Mutating a nanobody against a bacterial DUF1952 protein

The starting design is a 112-residue nanobody with no reliably predicted position on its target, a bacterial DUF1952 domain-containing protein. All structures and outcomes here come from computation, not from measurement.

The target sequence, possibly one domain of a longer protein: MDRGSKRPSRRTIVREMRGIPFFLLREYLEELGGTATRDDRVEGPGWRADLERMEPFRIGSLSVGQTKITLEMEDHLVDDFMERFSLKTLRAGA

The starting nanobody: EVQLVESGGGLVQAGGSLRLSCVASGIDIRTSAMAWYRQPPGNERDWVATIYKGRISYADSVKGRFTVSRDNAKNTLYLQMNSLEPEDTATYYCWDEIQGIWGQGTLVTVSS

Predicted complex (target, then binder):
Amino acid sequence: MDRGSKRPSRRTIVREMRGIPFFLLREYLEELGGTATRDDRVEGPGWRADLERMEPFRIGSLSVGQTKITLEMEDHLVDDFMERFSLKTLRAGA
Amino acid sequence: EVQLVESGGGLVQAGGSLRLSCVASGIDIRTSAMAWYRQPPGNERDWVATIYKGRISYADSVKGRFTVSRDNAKNTLYLQMNSLEPEDTATYYCWDEIQGIWGQGTLVTVSS
Repeated sequence: MDRGSKRPSRRTIVREMRGIPFFLLREYLEELGGTATRDDRVEGPGWRADLERMEPFRIGSLSVGQTKITLEMEDHLVDDFMERFSLKTLRAGA
Repeated sequence: EVQLVESGGGLVQAGGSLRLSCVASGIDIRTSAMAWYRQPPGNERDWVATIYKGRISYADSVKGRFTVSRDNAKNTLYLQMNSLEPEDTATYYCWDEIQGIWGQGTLVTVSS
């Protein structure tokens, strides 16, 4: 196995998630193989997610949370990870 | 019906302390994601702190000065605010992130 100085290409993926609580998004990332290394950061093999709270979005008399997720991820992980992430957030969202 | 009622706000000099309370009814705060937000005069609501299960998170601007706690027997969320600065002047709101419900707010004024 060649162990040169090459590193896998990485992508940055940004999503603004509405209607899913901050703590739940963090739990989803942990279920996808990550470990919370900070309150607002989850790290897994070859990927890192940073979470940023945004102003809650108002719907009538109620408000829902908004969270910005910034994923830094090795390219070869993206398709599978994003598919699994999308399935978790689809089931949680309204 | 879920209700959240904040209290404990008032006028305090810079460097002082206040403890805010948020009494919840209609929910069990042990199983909810509870947060404190604040709205400075003429500005949007800013996140202050959240407590969920055993995890507490704070905004950088209040870390080390503010402490969140709960009294489960009284179904009450607290915000202990120390080393207050004029920039902490705001209406403070309790928020149940799961239910999407806000309290009515309690005004904190920090004079220089």

Residues are numbered sequentially along each chain, not by an antibody scheme. Each mutant is built on the best design so far and compared with it.

The first mutant, I56F/I98L/G100R, puts an aromatic ring in the CDR2 loop, and a leucine and a positive charge in CDR3. Without a settled starting pose, the old residues have no known partners. Modelled with the target, it is seemingly a weaker binder. Its own placement is uncertain too, so contacts cannot explain why.

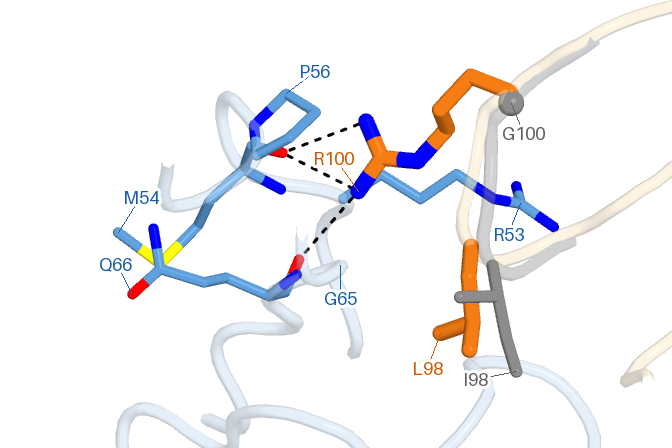
Binder G100R and I98L, with old side chains in gray and new ones in orange, beside target R53, P56 and Q66 in blue. Each close-up shows one of several predicted models, with close polar atoms joined by dashes; some don't hold up in repeat predictions, and the text doesn't count them.

R55H/W95H swaps a CDR2 arginine and a CDR3 tryptophan, neither with known contacts, for histidines. Binding probably deteriorates. The nanobody still finds no definite site, and the mutations are dropped.

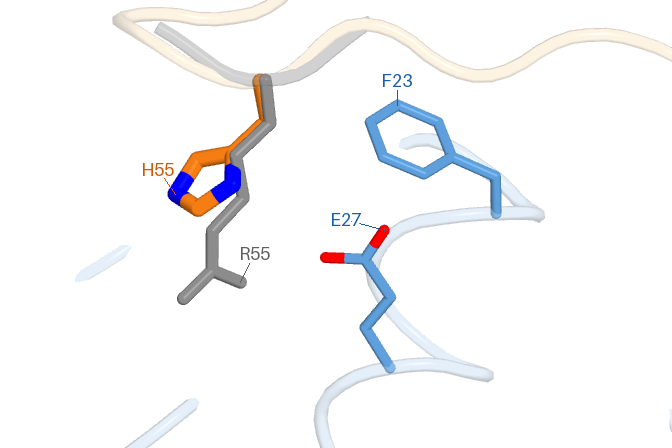
Binder R55H with target F23 and E27.

S57H/G100L enlarges two small residues, one in CDR2 and one in CDR3. Owing to the pair, the complex is predicted to weaken. There is again no dependable structure to interpret, and the starting design stays.

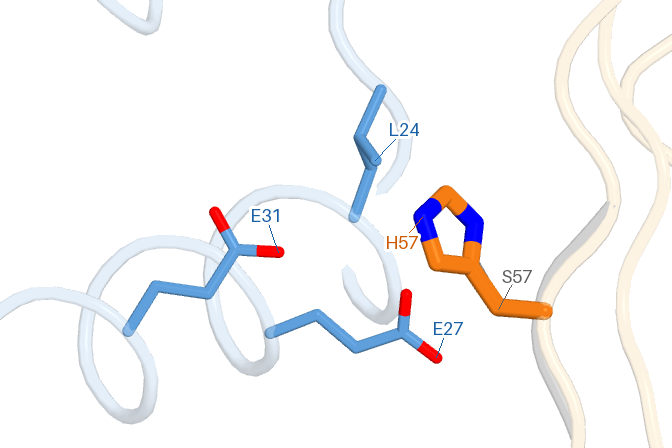
Binder S57H with target L24, E27 and E31.

T50D/S57D turns two small, neutral CDR2 side chains into aspartates. Following these mutations, the modelled complex shows improved binding, and both are carried forward. A defined pose now appears: binder D50 forms a salt bridge with target R53, and binder D57 bridges to target R26 and R53 while lying against the similarly charged target D39. Matching these arginines with acids plausibly anchors the loop, though the two mutations cannot be credited separately.

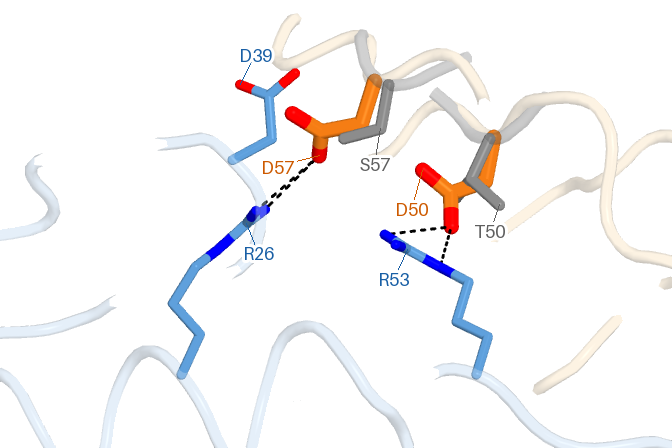
Binder T50D and S57D with target R26, D39 and R53.

A33F/W95F alters two packing sites. Binder A33, in CDR1, rests on target F23, and binder W95 lies across target P56, S63, V64 and G65. In the model this mutant is a far weaker binder, with no trustworthy pose. A ring may be too bulky where alanine fitted, or too small to cover the surface that tryptophan did.

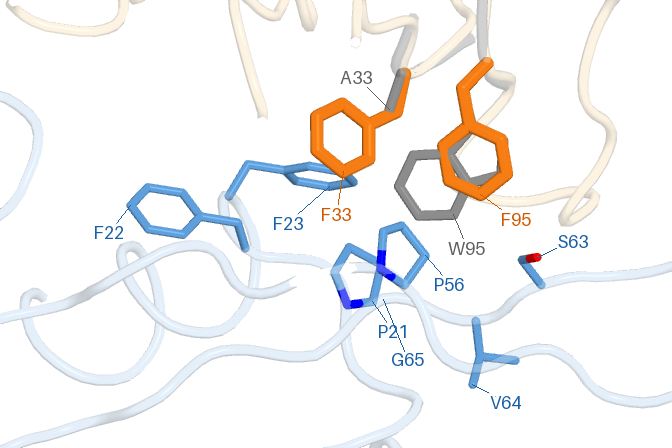
Binder A33F and W95F with target F23, P56, S63, V64 and G65.

Y52H/Y58D replaces two CDR2 tyrosines. Binder Y52 sits against target F23, while binder Y58 only grazes target D39. Predicted binding improves greatly, making this the best design so far. Binder H52 keeps the contact with target F23, and binder D58 lies near target D39, a pairing that would ordinarily repel. The smaller ring may fit better, or the extra acid may suit the arginines in the wider area, but the contacts do not explain so large a gain.

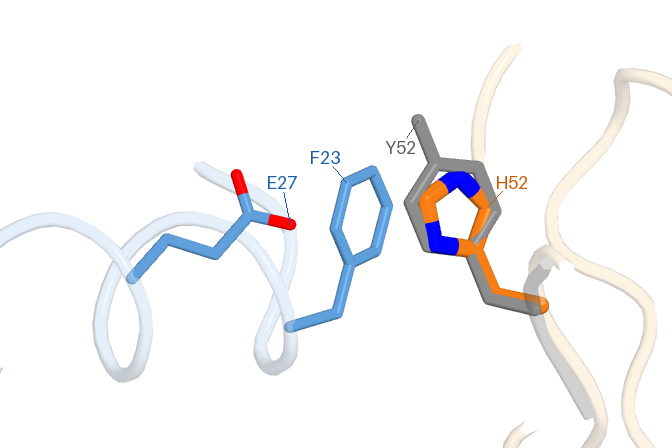
Binder Y52H with target F23 and E27.

A33V/H52F/R55D changes the binder's A33 and H52, which both touch target F23, and reverses the charge of binder R55, which leans on the likewise positive target R26. The complex is expected to weaken sharply, and its arrangement becomes uncertain. An acid near target R26 looks favorable on paper, but larger side chains may crowd target F23, or the binder's arginine may be useful despite its charge.

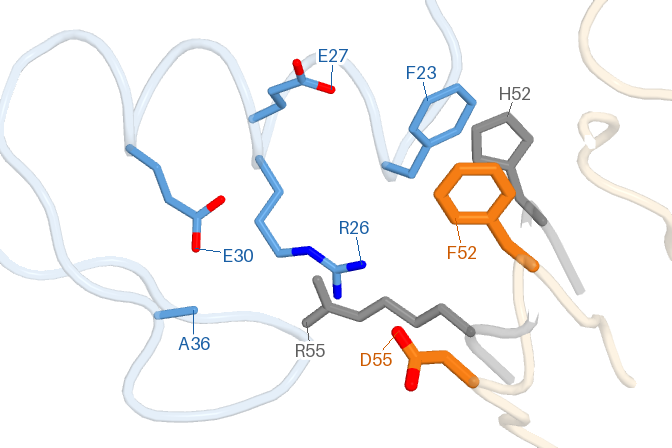
Binder R55D and H52F with target F23, R26, E27 and E30.

D28T/D50T removes two acids from the binder: D28 in CDR1, which has no lasting target contact, and D50, which pairs with target R53. The computed complex shows impaired binding. Binder T28 also lacks a steady partner, and T50 only brushes target R53. The lost salt bridge may contribute, as may the drop in overall negative charge.

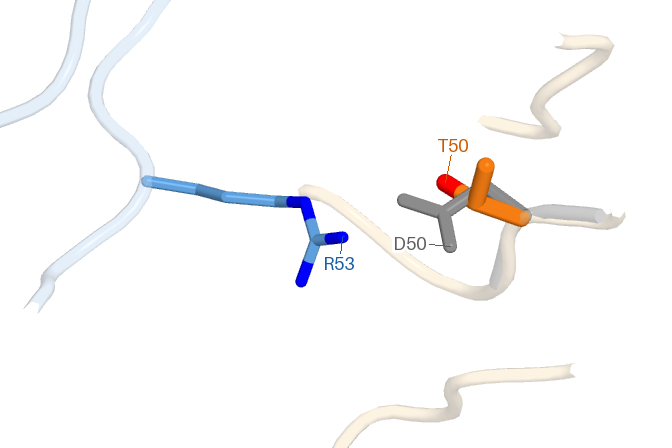
Binder D50T with target R53.

H52M/G100S replaces the binder histidine lying on target F23 and the glycine whose backbone hydrogen-bonds to the backbone of target S63. The mutant is predicted to be a much weaker binder and can no longer be placed reliably. Flexible methionine may be a poor substitute for a flat ring, and serine may disfavor a backbone shape that glycine adopts easily.

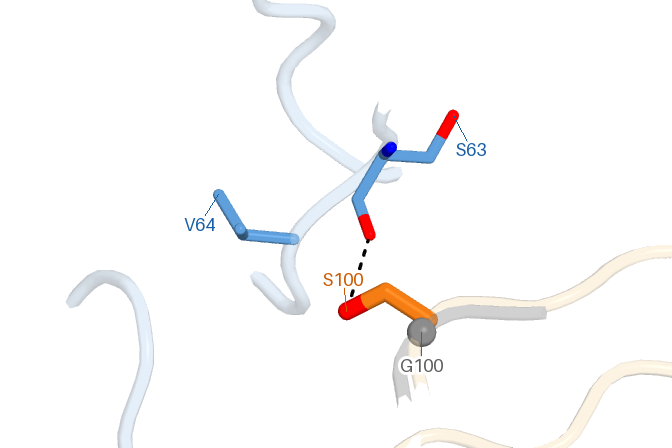
Binder G100S with target S63 and V64.

D57S/E97L neutralizes binder D57, the partner of target R26 and R53, and binder E97, which touches target P21 and hydrogen-bonds to the backbone of target F22. Modelled binding deteriorates severely, leaving no clear pose. Serine cannot form salt bridges and a leucine side chain cannot accept a hydrogen bond, so both loops may lose a foothold.

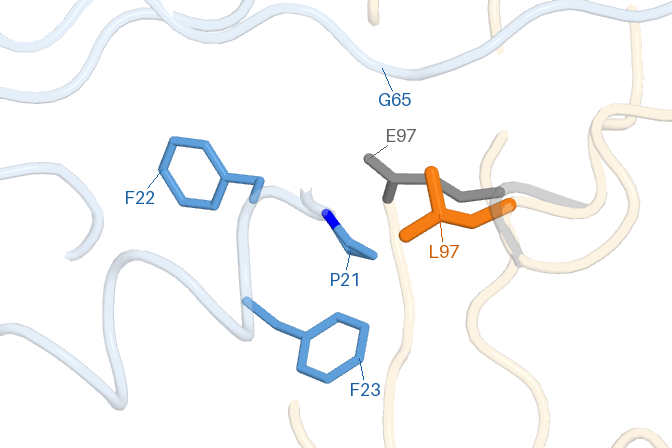
Binder E97L with target P21, F22 and F23.

D50T/G100N changes the binder aspartate paired with target R53 and the glycine bonded to target S63. With these mutations, the predicted complex weakens. Binder T50 hardly reaches target R53, while binder N100 bonds to the backbone of target S63 and touches target V64. Other contacts shift: binder R45 meets target P56, binder I98 meets target F23, and binder W102 bonds to the backbone of target S63. Meanwhile binder W95 comes off target P56, S63 and V64, a loss that may outweigh those additions.

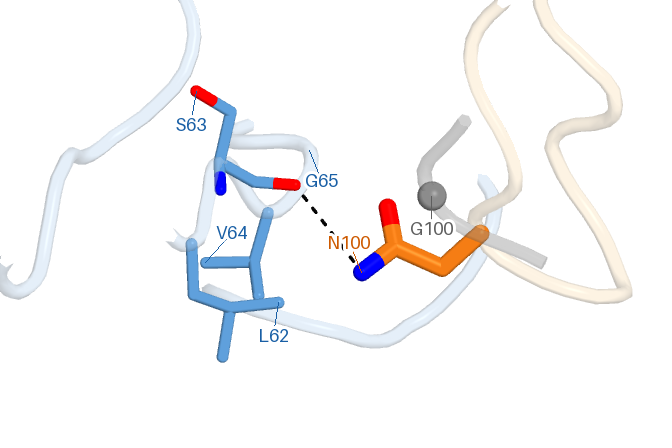
Binder G100N with target L62, S63, V64 and G65.

I56T/D57E makes binder I56, which has no steady partner, more polar and lengthens the acid that bridges target R26 and R53. Afterward, the complex shows poorer predicted binding. Binder E57 keeps both salt bridges, while binder R55 stops resting on target R26 and pairs with target D39. The longer acid may nudge the loop out of its best fit, but the contacts offer no clear cause.

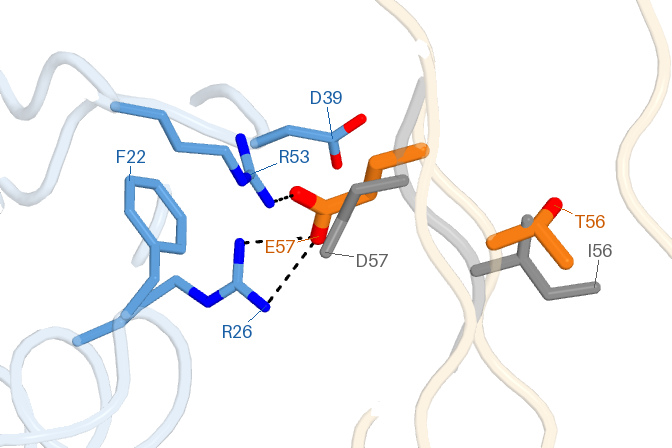
Binder D57E and I56T with target F22, R26, D39 and R53.

D57N/D58E turns that same bridging aspartate into an amide and lengthens binder D58, near target D39. As modelled, this is a far weaker binder with no settled position. Asparagine is about the size of aspartate but uncharged, which suggests that charge matters at binder position 57, although D58E may share the blame.

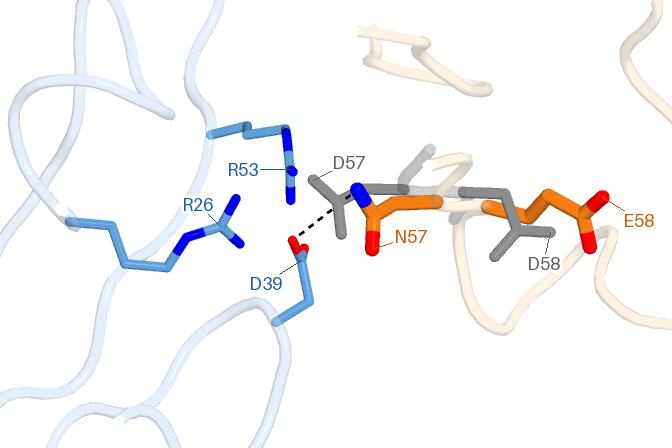
Binder D57N and D58E with target R26, D39 and R53.

W95N/G100L shrinks the binder tryptophan covering target P56 and S63 through G65, and enlarges the glycine paired with target S63. Binding is expected to deteriorate greatly, and the pose becomes unreliable. A small polar amide probably cannot replace the broad ring, and leucine may disturb the backbone pairing.

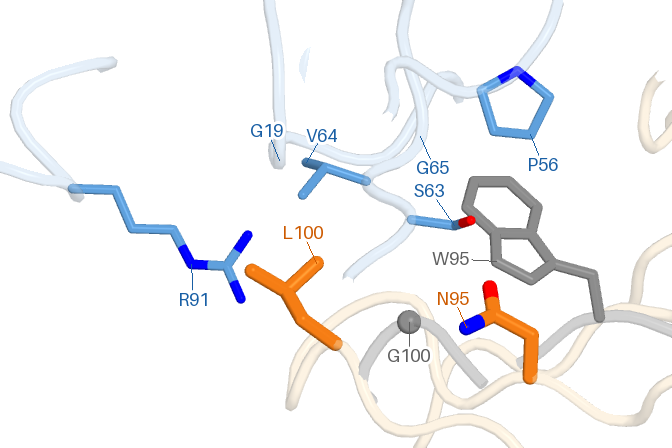
Binder W95N and G100L with target P56, S63, V64 and G65.

H52I/W95Y puts a branched side chain in place of the binder histidine on target F23, and tyrosine in place of the tryptophan on target P56 and S63 through G65. Owing to these changes, the computed complex weakens greatly and loses its defined arrangement. An aromatic ring alone may not suffice at binder position 95, or isoleucine may fit poorly against target F23.

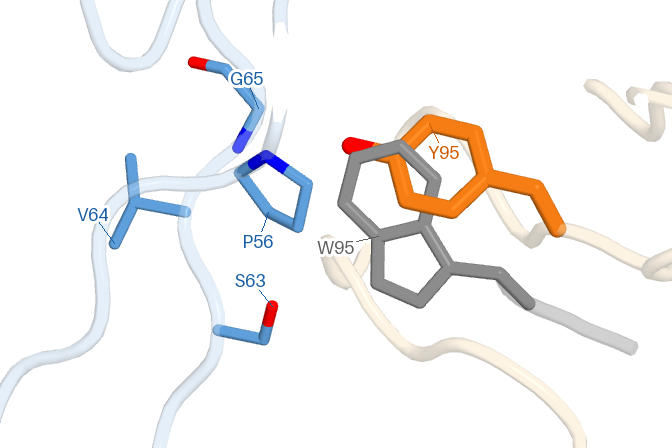
Binder W95Y with target P56, S63, V64 and G65.

M34I/D50T/G54D changes binder M34 in CDR1 and G54 in CDR2, neither in steady contact with the target, along with the D50 that pairs with target R53. The complex shows improved predicted binding, and all three mutations are kept. Binder I34 and D54 make no lasting contact, T50 just skims target R53, and binder I98 now rests on target F23.

The salt bridge from binder position 50 is therefore dispensable in this setting. Unlike the earlier D50T mutants, this one restores an acid elsewhere in CDR2, which may compensate, and M34I could adjust the loops from within. The contacts do not decide between these ideas.

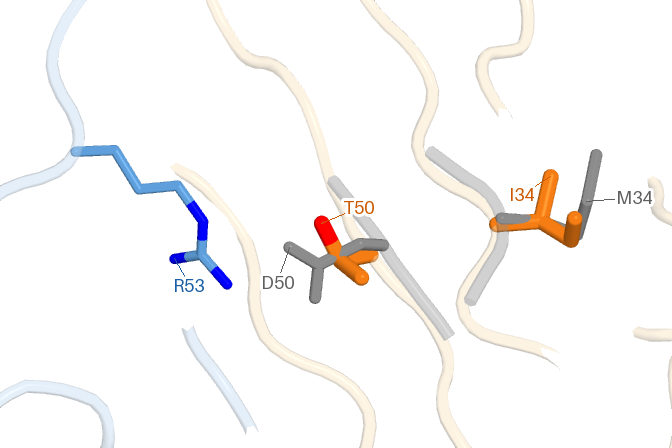
Binder D50T and M34I with target R53.

E97R/G100W reverses the charge of binder E97, now only lightly touching target P21, F22 and F23, and puts tryptophan in place of the glycine bonded to target S63. The modelled mutant is a much weaker binder with no dependable pose. Two bulky side chains may leave CDR3 unable to lie close to the target.

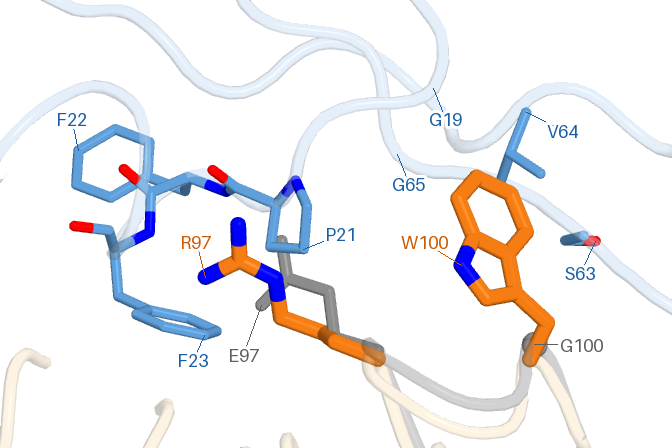
Binder G100W and E97R with target P21, F22, F23, S63 and V64.

The best design overall is the one produced by M34I/D50T/G54D. With position 50 back to threonine, it differs from the start by M34I/Y52H/G54D/S57D/Y58D. It is predicted to bind far better than the starting nanobody, with moderate confidence in its interface.

Its sequence: EVQLVESGGGLVQAGGSLRLSCVASGIDIRTSAIAWYRQPPGNERDWVATIHKDRIDDADSVKGRFTVSRDNAKNTLYLQMNSLEPEDTATYYCWDEIQGIWGQGTLVTVSS

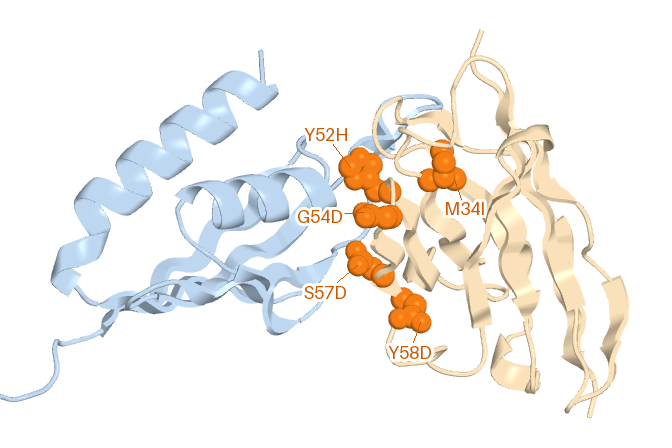
The whole final complex, with the target in pale blue, the binder in pale orange and the side chains that differ from the start as orange spheres.

The predictions favor a binder that serves three patches on this target. The first is the target's R26 and R53, which call for an acidic CDR2 with aspartate at binder position 57. Mutants that replace it with serine, asparagine or even glutamate all fare worse. Nearby, binder R55 lies along target R26 and forms a salt bridge with target E30, while the binder's framework W47 rests on target R53.

The second is target F23, met by a small alanine at binder position 33, histidine at 52 and isoleucine at 98. The third is target P56 together with the stretch from L62 to G65. Here the predictions favor a broad tryptophan at binder position 95 and glycine at 100 for the backbone bond to target S63. Binder Y37 and W102 add packing on target P56, and binder I101 covers target L62.

The changes to avoid appear to be added bulk at binder positions 33 and 100, a smaller side chain at 95, a nonpolar replacement for H52, and loss of the acids at 57 and 97. Each was tried only alongside other mutations, so these preferences are inferred from how the combinations fare in the predictions.